Researcher: A lone tryptophan sits in the largely helical binding site of our target, a bacterial PIN domain-containing protein.

The target sequence: MIRAVLDPGVLVAALLSSQGAPAQLLRLLVKGRFQLVLSPKLLEEAERVLKRPKFRDYVSLEEVQDYLAFLVRWGEVVPDPPETPGLSPDPGDDYLVALARASRARVLVSGDRHLLGLAHPEPPVLSPRAFLELLESLDP

The starting 70-residue minibinder: SPNKFLKSNKSNSKAFFRFLLEGQGISSEDFDKVMSFVKSKDEKSLKDLLSKYFSKDDVKEAMNYFRSIN

Computed backbone of the complex, before any changes:
């Protein structure tokens, strides 16, 4: 089973838009098509974003907590590794690359141009749509 | 860091059923019924509704998940 890290933006988009590739990835998660890797820092970042006041028109705080609990139950939560500086152009993203490496994730999934633009990332960085297409190609 | 997310397991049924059911041919009316039955913990009505859309084995797995969070 492919192990993947989904960045906080992907996790947020999955809740906020039912028609996008992020939401379709979570549907494949509940069907057992890949293993979601999470960490406390990753979950805290997703929570922080979803708790921004501008999102109350879309989801209640109760729905945010239900969603985070769902992620924990369906994902594998591993400890955050020691941060390694310089893994990405944005120091705030270094922990995601470190997590993906330490947890032996096969892909890091992100819509962030800084992560998608990495030369020869380890593991590879895919957009949500590219990862969805990869999963569909492996199990038609 | 706090493991608050690792201990919360009693209210995650809405997200699970949302992602399981959306795009599977279920009507929005029946989706709303599923959410209502989940909230009220009406296991029999939930099972009967899911049986309209899913195989016996898929319904069994969904009901096992439902029981595990209640």

Modeller: All structures and binding effects here are predictions, not experimental findings.

Researcher: How does the binder mutation F5L alter recognition of the target?

Modeller: Predicted recognition is about the same, so the start remains our baseline. F5, in the binder's opening loop, lies against target L43, E44, E47 and L68. The smaller leucine reaches only L68, though new contacts elsewhere, including a salt bridge from binder E22 to target R27, may compensate.

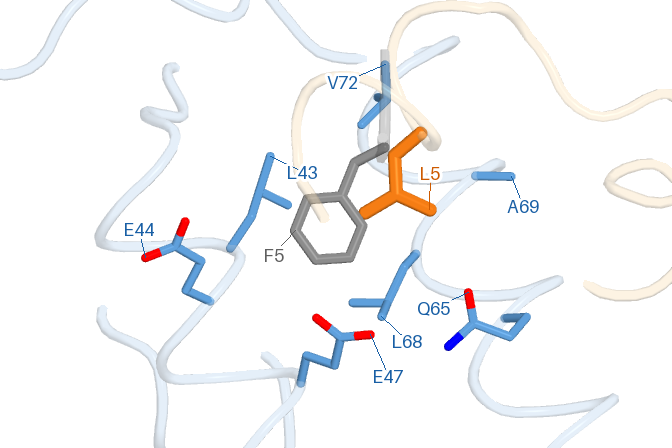
F5L, with the old side chain gray, the new one orange, and target residues including L43, E47 and L68 blue. Each close-up shows one of several predicted models, with close polar atoms joined by dashes; the text counts only contacts that most of the models share.

Researcher: How is binding affected by F5Y?

Modeller: Positively, in the prediction, and this variant becomes the baseline. The ring still meets target L43, E47 and L68, and exchanges E44 for V72. It also hydrogen-bonds to E47, presumably through its hydroxyl, which may help in this background.

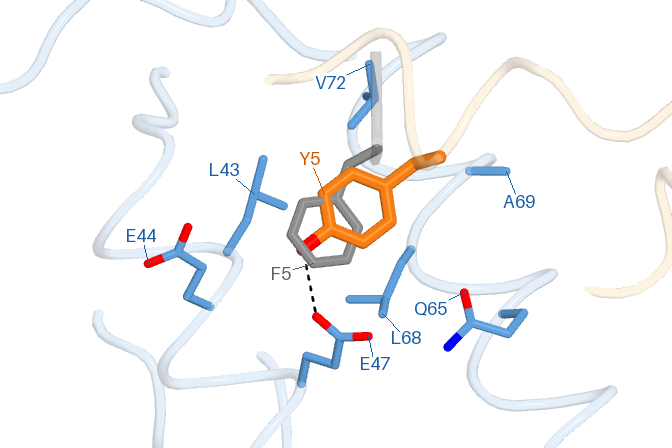
F5Y beside target L43, E47, L68 and V72.

Researcher: Tell me plainly whether R18L helps or harms binding.

Modeller: It harms predicted binding greatly. R18, in the binder's first helix, rests against target L15 and hydrogen-bonds to its backbone. A leucine side chain cannot make that bond, but the variant has no reliable modelled placement, so its contacts are unknown.

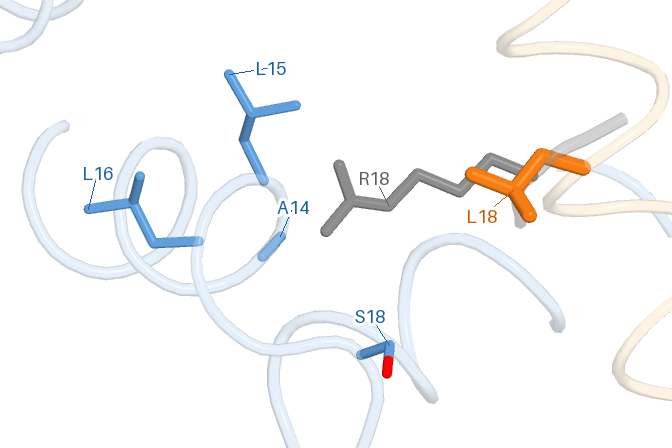
R18L near target A14, L15, L16 and S18.

Researcher: Does L20M leave the target bound more firmly than the baseline does?

Modeller: No, about as firmly, by prediction, and L20 stays. This first-helix leucine sits against target V30, which methionine only grazes, apparently at little cost.

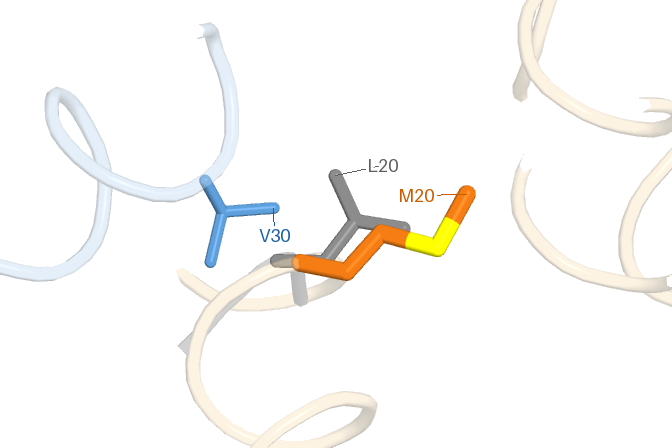
L20M beside target V30.

Researcher: What is your best estimate: does F19M strengthen, weaken or preserve binding?

Modeller: It weakens it sharply, by this computed estimate. From the first helix, F19 fits among target A14, A23, L26, Y67 and F70. Flexible methionine probably replaces a flat ring poorly in that hydrophobic pocket, although the variant's placement is too uncertain to tell.

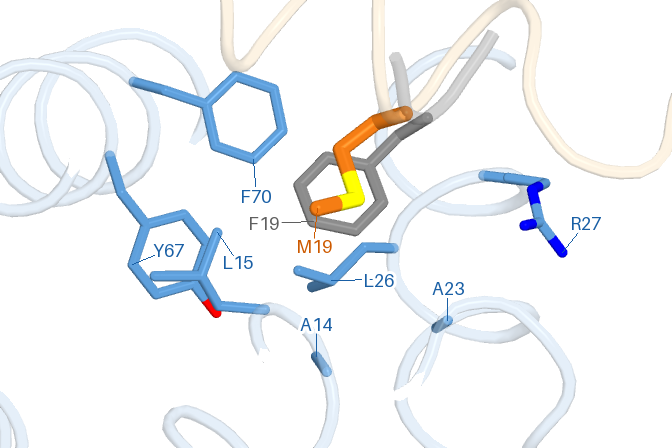
F19M among target A14, A23, L26, Y67 and F70.

Researcher: Would one expect the F19V variant to bind less well than the baseline?

Modeller: Yes, weaker binding is expected. Valine keeps target L26 and F70 and adds R27, but loses A14, A23 and Y67. It seems too short to span the pocket.

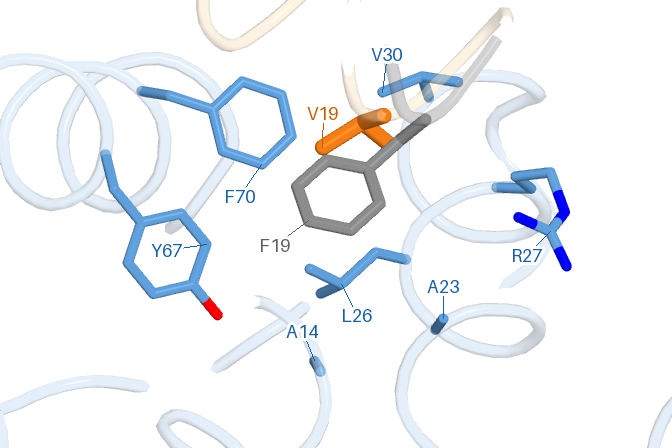
F19V with target A14, A23, L26, R27, Y67 and F70.

Researcher: What does E61I do to recognition?

Modeller: Predicted recognition improves greatly, and I61 joins Y5 in the baseline. E61, in the binder's fourth helix, has no lasting target contact, whereas isoleucine leans against target K31, plausibly using the lysine's hydrocarbon stem. Elsewhere, binder N12 gains contact with target A69, while binder L20 and Q24 engage target R27, so the benefit may be spread across the interface.

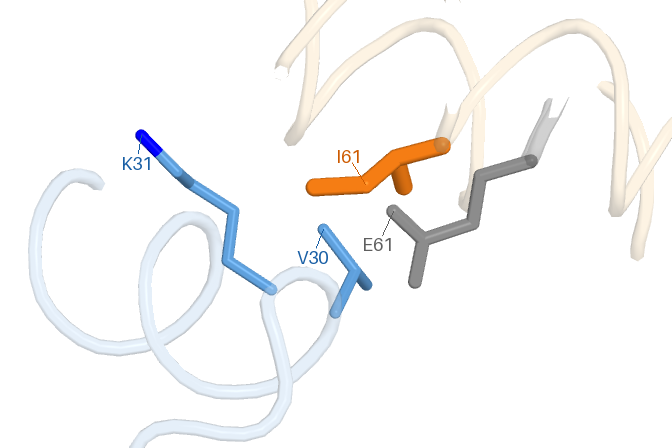
E61I near target V30 and K31.

Researcher: How does binding respond to Y5F on this baseline?

Modeller: Hardly at all, in the prediction, so Y5 stays. Phenylalanine gives up the hydrogen bond to target E47 and contact with V72, but lies against L43, E44, E47 and L68. Tyrosine's earlier advantage seems to depend on the background.

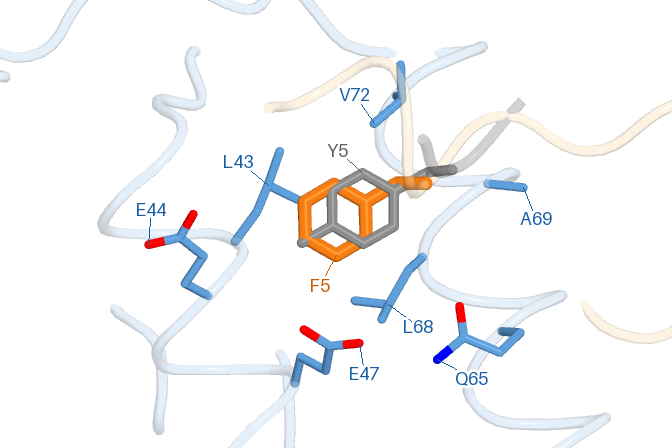
Y5F beside target L43, E44, E47 and L68.

Researcher: Put plainly, does F19W help or harm?

Modeller: It harms modelled binding severely. Tryptophan retains all the pocket partners and adds target L15. However, binder K14 loses its salt bridge to target E63, and binder A15 its backbone hydrogen bond to target D66. The larger ring may push the helix out of position.

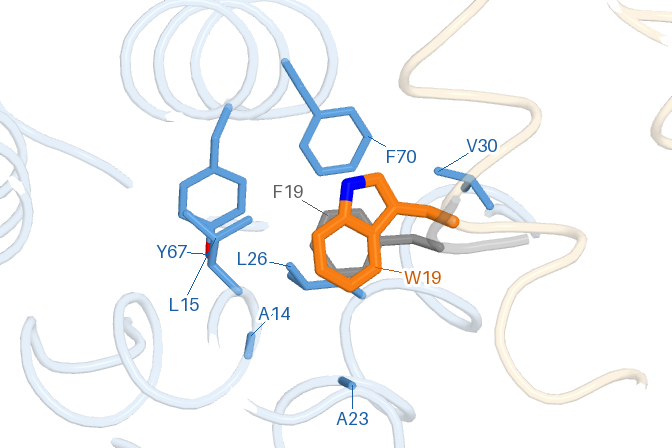
F19W among target A14, L15, L26, Y67 and F70.

Researcher: I'm curious whether L20I holds the target more firmly than the baseline.

Modeller: No, far less firmly, as modelled. Here L20 touches target V30 and K31 and makes a backbone hydrogen bond to R27; isoleucine keeps only V30. Since methionine is tolerated on an earlier baseline, branching next to the helix backbone may be the problem.

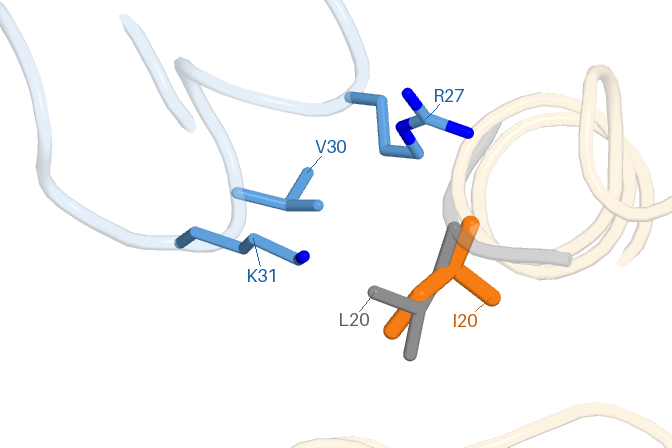
L20I beside target R27, V30 and K31.

Researcher: Would you estimate that F19L strengthens, weakens or preserves binding?

Modeller: It is predicted to weaken it greatly. Leucine keeps target L26 and F70 and gains a backbone hydrogen bond to R27, but lets go of A14, A23 and Y67. Hydrophobicity without the ring's shape appears insufficient.

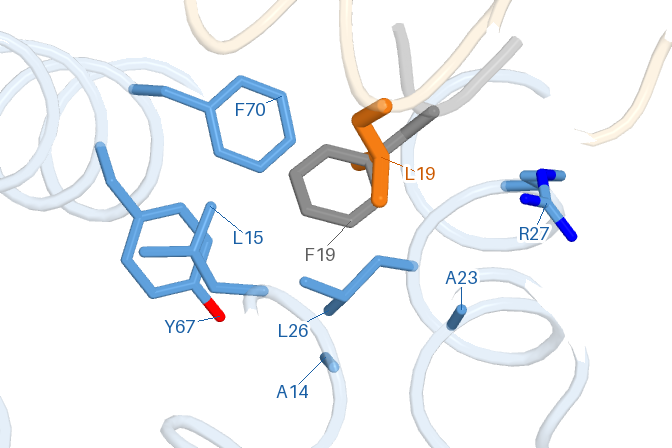
F19L with target A14, A23, L26, R27, Y67 and F70.

Researcher: Should we anticipate weaker binding than the baseline from F16L?

Modeller: Yes, much weaker binding is anticipated. At this first-helix position, both side chains touch target V30, F70 and W74, that lone tryptophan, and only binder N12's contact with target A69 disappears. The contacts explain little; perhaps a ring fits the two aromatic neighbours more closely.

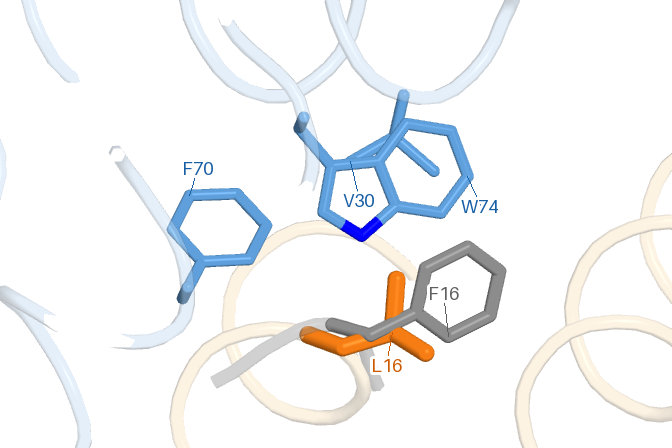
F16L beside target V30, F70 and W74.

Researcher: How does N12K change the way the binder recognises the target?

Modeller: Computed recognition is essentially unchanged, so the baseline stands. N12, in the loop just before the first helix, touches target A69 and F70 and makes a backbone hydrogen bond to D66. Lysine retains only that bond, suggesting the packing is dispensable.

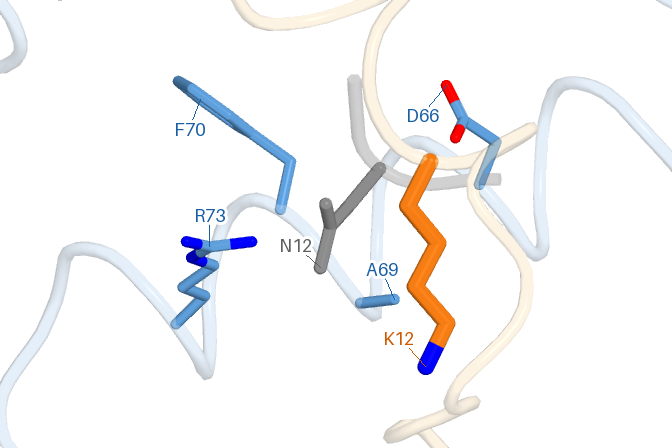
N12K near target D66, A69, F70 and R73.

Researcher: And how is binding affected by N12G?

Modeller: Very positively, by prediction, and G12 enters the baseline. Glycine likewise keeps only the bond to target D66, but binder S8 and S11 now form backbone hydrogen bonds to target R73, and binder Y5 reaches target A69. Binder K4 loses its salt bridge to target E47. Glycine allows backbone angles that other residues resist, which may let the loop settle against the target.

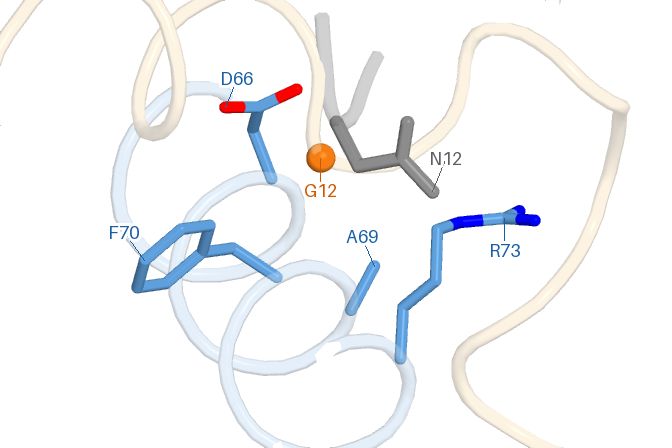
N12G near target D66, A69, F70 and R73.

Researcher: Does F19I help binding or harm it?

Modeller: It harms predicted binding. Like valine, isoleucine contacts target L26, R27 and F70, leaving behind the ring's other partners, here A14, L15, A23 and Y67. Again, the pocket appears underfilled.

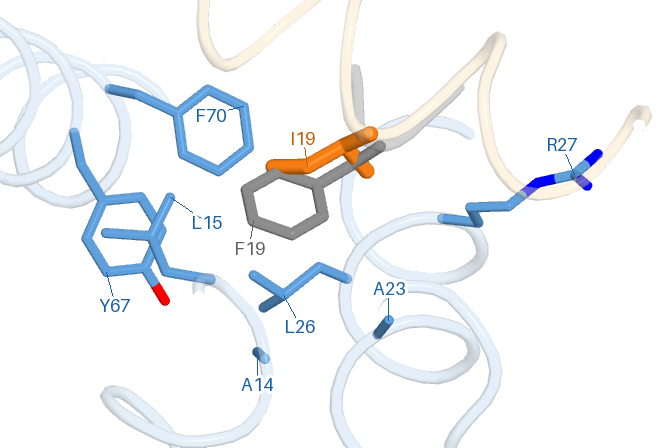
F19I with target A14, L15, L26, R27, Y67 and F70.

Researcher: Is the target held more firmly with Y5V than with the baseline?

Modeller: No, about as firmly in the model, and Y5 stays. Tyrosine hydrogen-bonds to target E47 and touches L68, A69 and V72, while valine makes no persistent contact. Binder P2 and L6 lose packing too. The contacts don't explain why this costs so little.

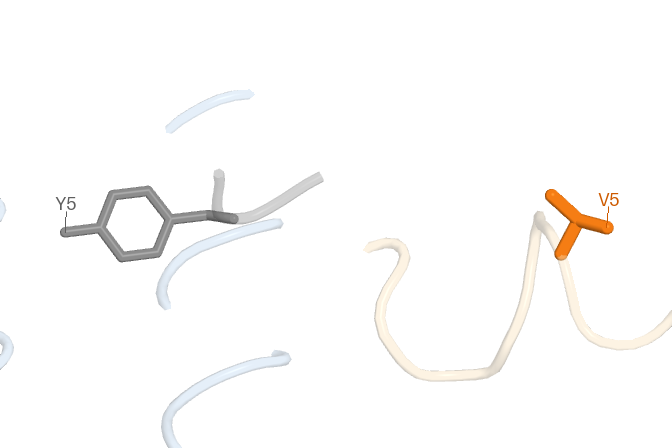
Y5V, with the old binder laid onto the new pose and no target residue close enough to draw.

Researcher: Which design ranks highest overall?

Modeller: The F5Y/N12G/E61I variant, which is predicted to bind far better than the start and has a confidently modelled interface.

Its sequence: SPNKYLKSNKSGSKAFFRFLLEGQGISSEDFDKVMSFVKSKDEKSLKDLLSKYFSKDDVKIAMNYFRSIN

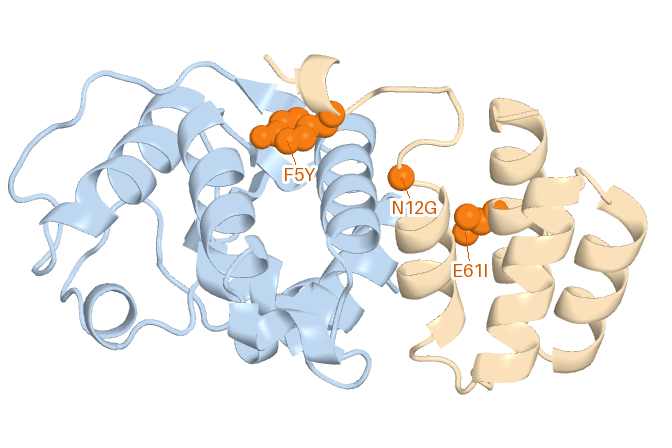
The whole final complex, with the target pale blue, the binder pale orange and the F5Y/N12G/E61I changes as orange spheres.

Researcher: What does this target want from a binder?

Modeller: The predictions favor two phenylalanines on the binder's first helix: F19 in the pocket around target L26, Y67 and F70, and F16 against target V30, F70 and W74. They also favor keeping binder L20, beside target V30, and binder R18, which in the final design forms a salt bridge with target E63.

Around that core, they favor isoleucine over glutamate at binder position 61, against target K31, and glycine at position 12, with backbone hydrogen bonds from its loop to target D66 and R73. Binder position 5 is permissive, with tyrosine ahead only in the starting background.

The mutations to avoid, by these predictions, are smaller, more flexible or bulkier replacements for F19, leucine at 16 or 18, and isoleucine at 20. In this core, shape appears to matter as well as hydrophobicity.